The surface that the binder covers belongs to a YgjP-like metallopeptidase domain-containing protein from Actinomycetota. It combines a strand whose backbone is open to pairing, a neighbouring helical face, and loops rich in proline and glycine. Structures and binding effects alike are computed here; none has been measured.

Target sequence: MRRSRRRTRTLTVFREGGRLVAVVPERISAREQNELIPPLVQRFLRREAKRGLPQAPDELNRRALELYRRYLRPLTGEDPPGFSVTWSSRQQHRWGSCSAWSGEIRLSARLQTMPSWVSDYVLLHELAHLHQPNHSAEFHRLLSGYPDRDRAKAYLLGYQHGAGMGESETPDAEDDYS
Starting design, a 78-residue minibinder: MEELVIYVPKSTQTEKEVISVVENLLKKFSKEGIYLSIYSKLDISKEEADELEKIVKEKFKDYEGFKFKIYTKEDYNQ

Backbone model:
Amino acid sequence: MRRSRRRTRTLTVFREGGRLVAVVPERISAREQNELIPPLVQRFLRREAKRGLPQAPDELNRRALELYRRYLRPLTGEDPPGFSVTWSSRQQHRWGSCSAWSGEIRLSARLQTMPSWVSDYVLLHELAHLHQPNHSAEFHRLLSGYPDRDRAKAYLLGYQHGAGMGESETPDAEDDYS
Amino acid sequence: MEELVIYVPKSTQTEKEVISVVENLLKKFSKEGIYLSIYSKLDISKEEADELEKIVKEKFKDYEGFKFKIYTKEDYNQ
């Protein structure tokens, strides 16, 4: 059994809003789901009962669900389709990405040093791509409920400018987070 | 009642595999008073998804309180 795991194979169980939430990575087969999900949930419940400790180690996926329910669900009318979120050090020119069909969302690790309302915006942006793969009018409507949208955009633009990223070859700055 | 929500990204699961996963979860957790909400993505038609949801609902109708929803590519691209 391997001790280190790639992020795309990590099952996550955590408590959010009084509910247990399991987020299953894309590449988990039905057999693996049957083998892994019940023991992980049961282990979580036993740990929670003994220690009373609430928070799962995967705070990012918990936050994603919270943000979706607060800002997107009122407009979509339903909980999100399947997704998983990870931090990535390999995002050099984008703050995030979403493979809409797979539900895999990756956020630049650089966002971890920024105010939460900036990283929340990027996360909401990628969550909206679960429903709208391009930057249509409907995509922008989905994000209209986030009050710090313009503020976060300005922050990211300023950050890129200070880092020399937004001055020359911005191949897709408008599609990134405008 | 305790609720377990399962978010599953894209799956290549067949109908038999989907039924197996749902059945296993229901058998493990329904008697523990845990309500299941399962959200899956499958690469099938909307008609096939609607039929599979119907099959799952009928097959497990004796289990009180669970939700199973399938998203397809048509749900994204119209």

The binder's first strand (residues 2–8) pairs with the target's R19–V24. Its first helix lies over the target's A30, N34, P38 and V41, while its other two strands and its tail reach the target's E78–G82 and A100–S102. The starting design is the first incumbent, and a mutant replaces the incumbent only when its predicted binding is stronger.

What happens when the first strand and the tail trade character, with L4→R + K73→L? Predicted binding is weaker, and the incumbent stays. L4 packs against the target's L20 and V41, and K73 against its W101; the mutant has no reliably predicted pose, so its new contacts are unknown. A charged arginine probably suits the greasy L20–V41 patch poorly, though the two substitutions are not separated.

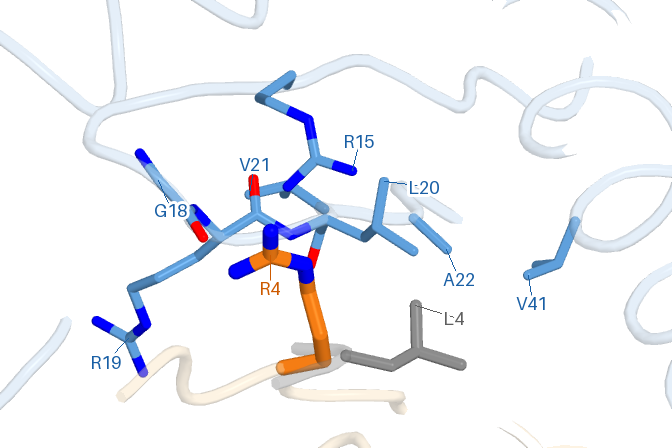
L4→R laid onto the earlier design's pose: old side chain gray, new one orange, and target residues including L20, V21 and V41 blue. The close-ups each come from a single predicted structure, whose polar contacts are dashed; the discussion ignores those that don't recur across predictions.

At the start of the same strand, how does E2→W fare? The model predicts a loss, so the incumbent is unchanged. E2 forms a salt bridge with the target's R15 and packs on L20, although the target's acidic E48 is also near. Tryptophan carries no charge to answer R15, which may be the cost; the mutant's own pose is too uncertain to read.

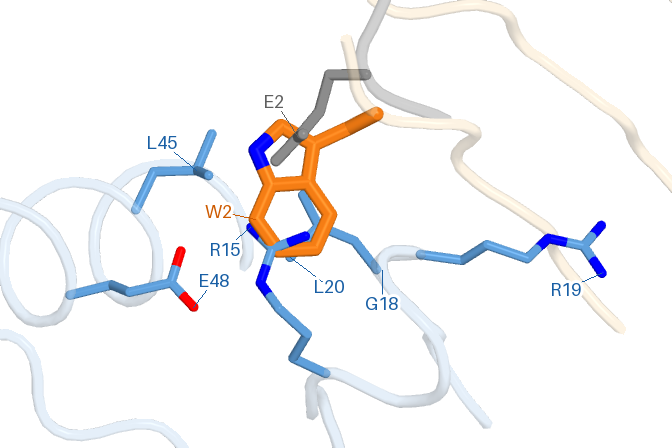
E2→W laid onto the earlier design's pose, with the target's R15, L20 and E48.

Now take four substitutions across strand, helix and loop: E3→Y + L25→I + E32→A + D43→E. Is the combination an improvement? No, predicted binding is weaker and the incumbent remains. E3 has a salt bridge with the target's R19 and a backbone pairing with L20, and D43 packs on W101; L25 and E32 only graze I37 and Q42. Losing the negative charge opposite R19 may hurt, but without a dependable pose the blame cannot be assigned.

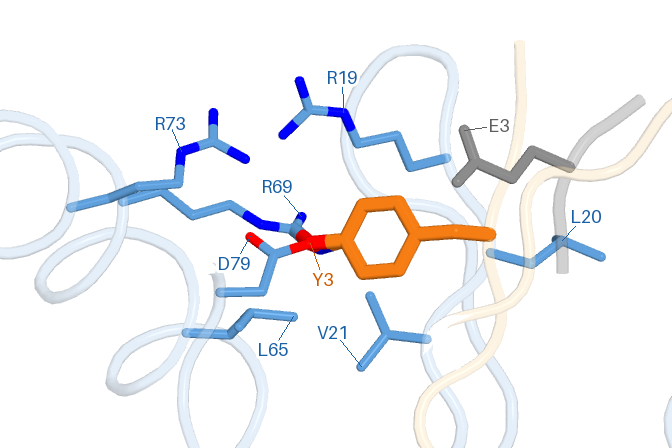
E3→Y beside the target's R19, L20 and D79.

What of V5→K + Y7→R on the strand, with S20→N + L25→T on the helix? This mutant too has weaker predicted binding, and is not carried forward. Y7 is a hub: it packs on the target's V21, L65, D79 and P80, and hydrogen-bonds to R69 and D79. V5 packs on R19, and S20 hydrogen-bonds to N34. New positive charges near R19 and R69 plausibly repel, but the pose is unresolved and the four effects stay entangled.

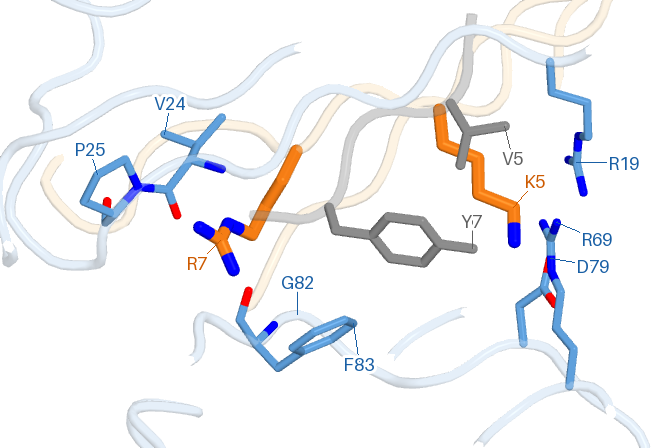
Y7→R and V5→K laid onto the earlier design's pose, near the target's R19, R69 and D79.

Does the loop after the first strand tolerate K10→P + Q13→I? It does: predicted binding is stronger, and this mutant becomes the incumbent. Residue 10 still packs on the target's W101 and S102, though its backbone bond to S102 disappears. Residue 13, which had only light contact, now packs on S29 and A30. Isoleucine's greasy side chain fits A30 better than polar glutamine, a likely contribution, but the pair is never split.

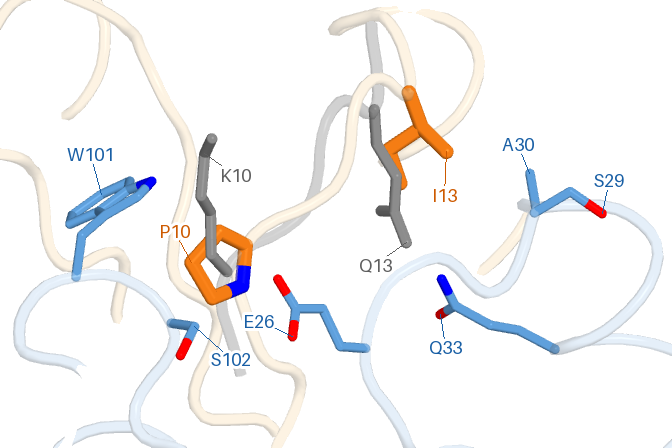
K10→P and Q13→I near the target's A30, W101 and S102.

One residue earlier, what does P9→G do? It brings a large predicted gain and becomes the new incumbent. P9 packs on the target's V24, P25 and E26; G9 gives up that packing but gains a backbone hydrogen bond with V24. Y7 loses its packing on L65 and P80, yet the balance is favorable. Glycine, free of proline's ring, probably lets the backbone pair here.

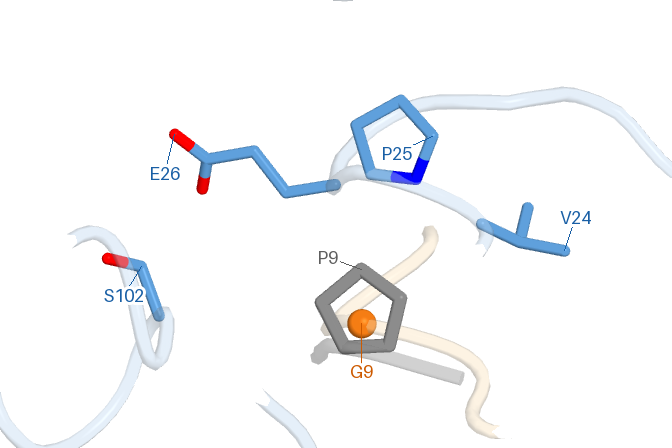
P9→G near the target's V24, P25 and E26.

Can the outer strands contribute through S40→R + T72→V? Predicted binding is essentially unchanged, so the incumbent is kept. S40 has no steady contact, whereas R40 hydrogen-bonds to the target's Q33; residue 72 brushes W101 either way. Y7 regains L65 and P80 while E3 loses its packing on R19, and these shifts may simply offset one another.

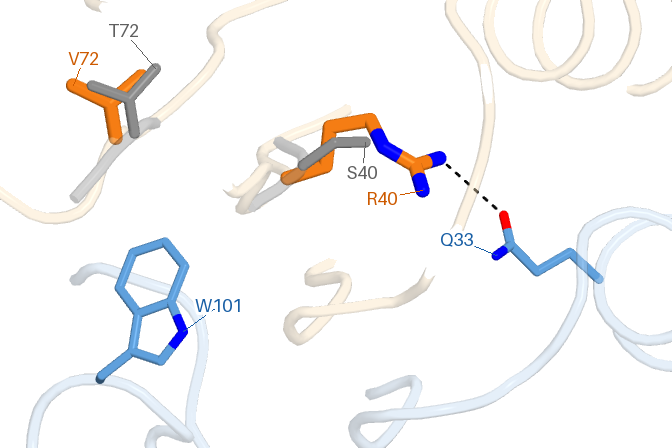
S40→R and T72→V with the target's Q33 and W101.

Is E3→Q + K28→Y, one substitution on the strand and one on the helix, a good exchange? The prediction is a large loss, and the incumbent holds. Locally little seems wrong: Q3 keeps its packing on R19 and its backbone bond with L20, and Y28 adds the target's Q42 to P38. But the whole pose shifts, and L4, Y7 and P10 lose contacts with V21, G82 and W101 respectively. The contacts do not show what drives the shift.

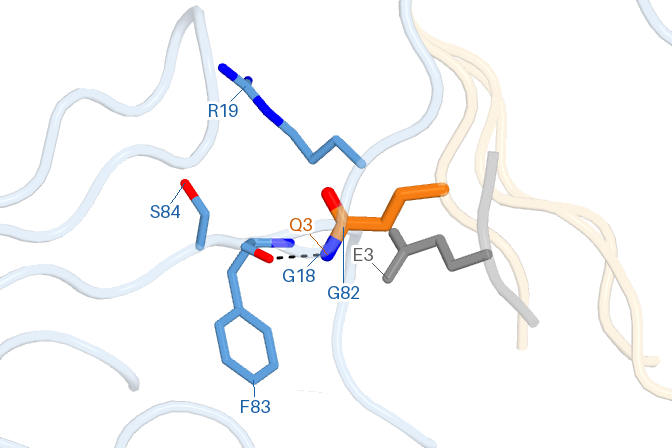
E3→Q in the mutant's pose, with the old binder laid onto it, near the target's R19, G82 and F83.

How much does side-chain shape matter in I13→L? Hardly at all: predicted binding is about level, and the incumbent stays. I13 packs on the target's S29 and A30, L13 on A30 alone, while Y7 picks up P80. The two side chains are similar in size and equally greasy, which likely explains the tie.

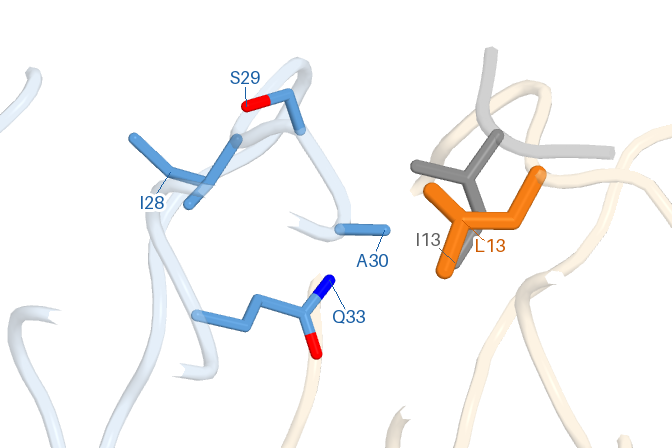
I13→L near the target's S29, A30 and Q33.

What if P10→A + K41→E alters the loop and the second strand together? Predicted binding weakens, and the mutant is dropped. A10 keeps the backbone bond with the target's R27 but loses packing on E26, W101 and S102. K41 packs on P81, G82 and W101 and bonds to the backbone of G82, A100 and W101; E41 instead forms a salt bridge with R5 and sits near the like-charged E26. That swap may be a poor one, though A10 could share the cost.

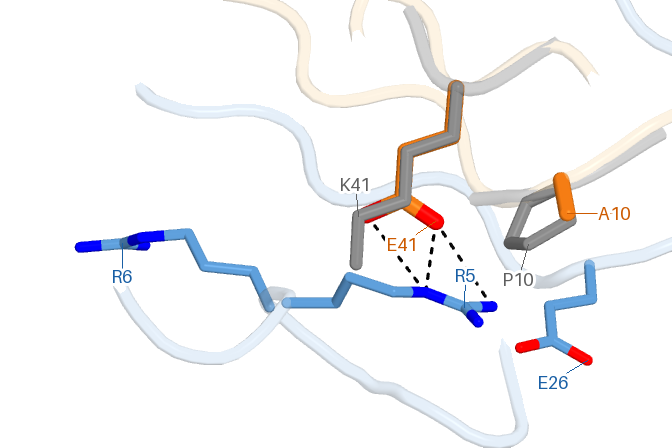
K41→E and P10→A in the mutant's pose, with the old binder laid onto it, near the target's R5, R6 and E26.

Would a longer, charged side chain help in the same loop, as in S11→K? On its own it gives a predicted loss, leaving the incumbent in place. S11 touches the target only lightly, whereas K11 bonds to the backbone of P25 and I28 and packs on S29. Meanwhile P10 loses its backbone bond with R27, and E17 and L25 lose packing on A30 and I37. Lysine's extra length may disturb these neighbours.

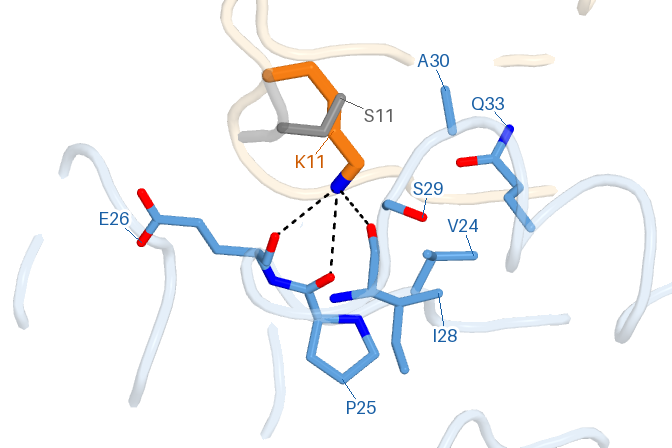
S11→K near the target's P25, I28 and S29.

How does Y7→D + I13→V, at the strand's hub and in the loop, compare? Far worse: predicted binding falls sharply, and the incumbent survives. D7 keeps the backbone pairing with the target's A22 and V24 but loses the tyrosine's packing on V21 and G82. V13 still packs on A30. The pose also shifts. Losing the large aromatic ring is a plausible cause, with V13's share unknown.

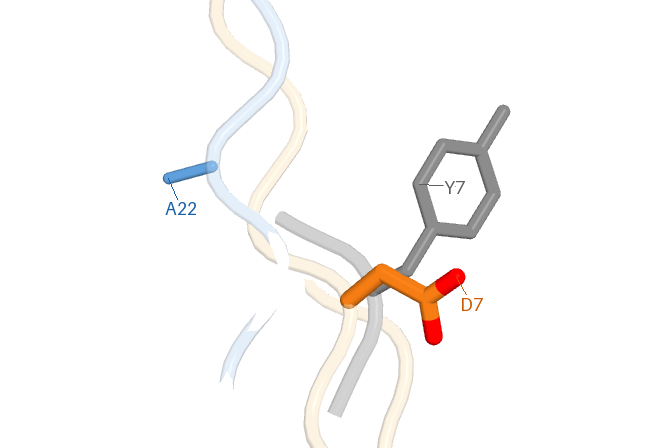
Y7→D in the mutant's pose, with the old binder laid onto it, near the target's A22.

What follows from F29→R on the helix + Y76→F in the tail? Predicted binding is much weaker, so neither substitution is kept. F29 packs on the target's I37, P38 and V41, and Y76 on A100 and L130; the mutant yields no trustworthy pose. A positive charge is probably unwelcome in F29's greasy pocket, but the tail substitution is not tested alone.

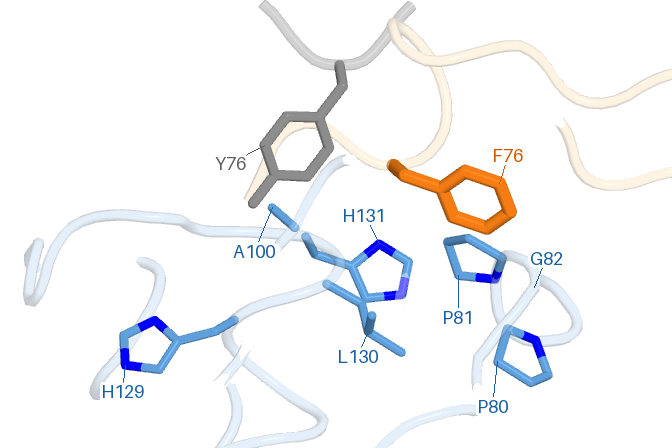
Y76→F laid onto the earlier design's pose, near the target's A100, L130 and H131.

Suppose E3→Q + K28→Y returns accompanied by E32→Q + S40→R. Does the company matter? Apparently so: predicted binding is stronger, and this mutant is the new incumbent. Q3 keeps its backbone bond with the target's L20 but not its packing on R19, Y28 packs on P38 and Q42, and R40 hydrogen-bonds to Q33. Q32 loses a hydrogen bond to Q42. Y7 regains L65, P80 and D79. Why the foursome succeeds where the pair fails is not clear from the contacts.

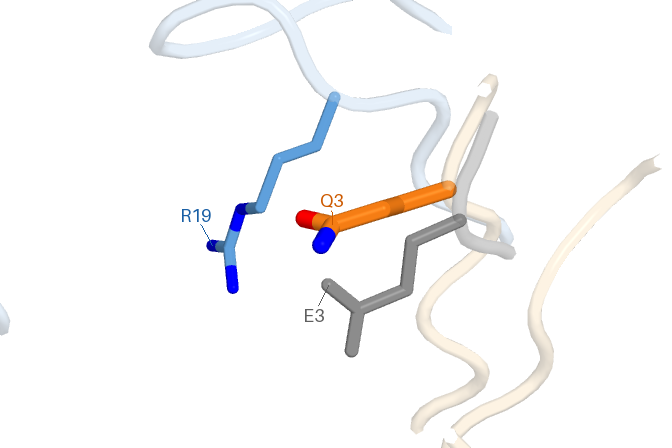
E3→Q near the target's R19.

Back at the strand's start, what does E2→K bring? A predicted loss, and the incumbent is retained. E2's salt bridge with the target's R15 and its packing on L20 vanish, and K2 finds no steady contact. Y7 also loses L65 and D79, and K69 its salt bridge with E78. Lysine and R15 are both positive, so repulsion is the likely reason.

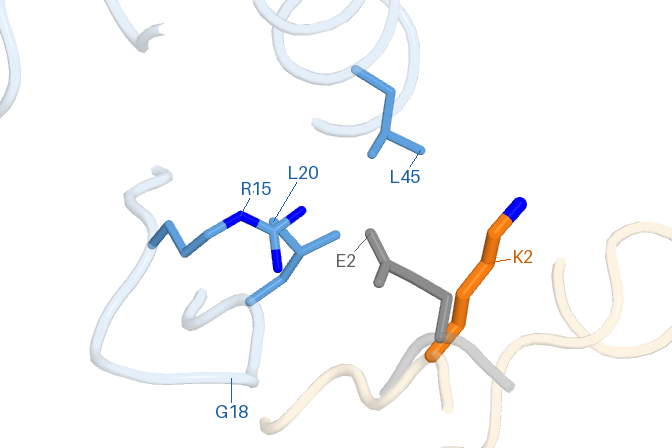
E2→K near the target's R15, L20 and L45.

Can position 13 use an aromatic ring, I13→F? Predicted binding is weaker, and the incumbent stands. F13 actually touches more, packing on the target's S29, A30 and Q33 where I13 has A30 alone. But R40 loses its bond to Q33 and K69 its salt bridge with E78. The ring's bulk may crowd out the first of these.

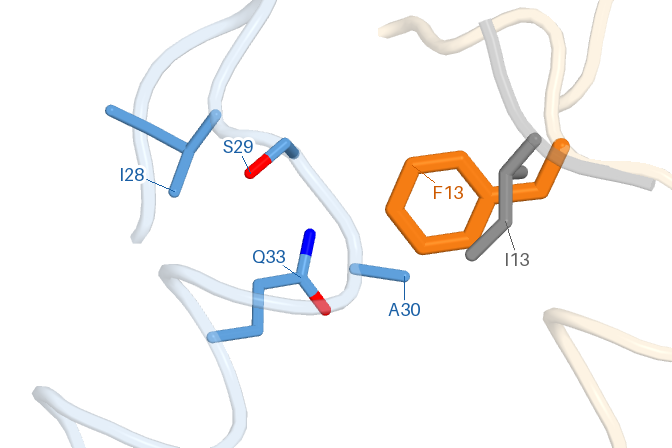
I13→F near the target's S29, A30 and Q33.

The incumbent left standing is the overall best, with a large predicted gain over the starting design and a confidently modelled interface. It carries E3→Q, P9→G, K10→P, Q13→I, K28→Y, E32→Q and S40→R.

Final design: MEQLVIYVGPSTITEKEVISVVENLLKYFSKQGIYLSIYRKLDISKEEADELEKIVKEKFKDYEGFKFKIYTKEDYNQ

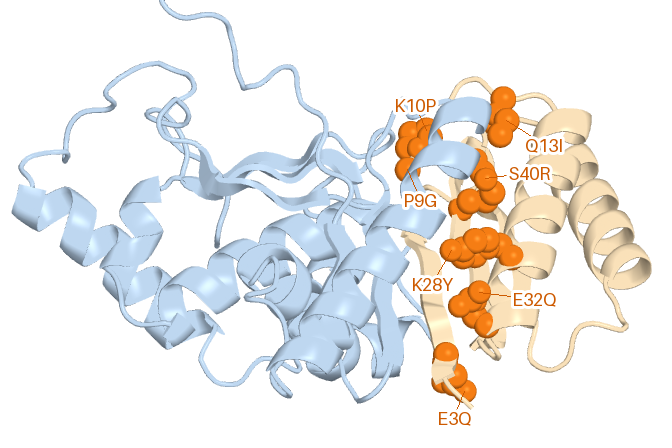
The whole final complex, target pale blue and binder pale orange, with side chains that differ from the start as orange spheres.

What does this target want from a binder? The predictions favor a strand that pairs with R19–V24 and opens with an acid facing R15: at position 2, both tryptophan and lysine do worse on their own. Leucine at 4 and tyrosine at 7 suit the greasy and mixed surfaces beneath them; every charged replacement there loses, though always in company. Glycine at 9 is the clearest single gain. Position 13 favors a mid-sized greasy side chain, with isoleucine and leucine equal and phenylalanine worse, and position 11 prefers small serine to lysine.

On the helix, F29 fills the I37–P38–V41 patch, and arginine there falls in a losing pair. Tyrosine at 28 depends on context, appearing in both a loss and a gain. Lysine at 41 serves the loop around G82 and W101, and arginine at 40 can reach Q33, though neither is proven alone. What to avoid, on these predictions, is charge on greasy contacts, positive charge beside R15, and added bulk or length in the 11–13 loop, even when it brings new contacts.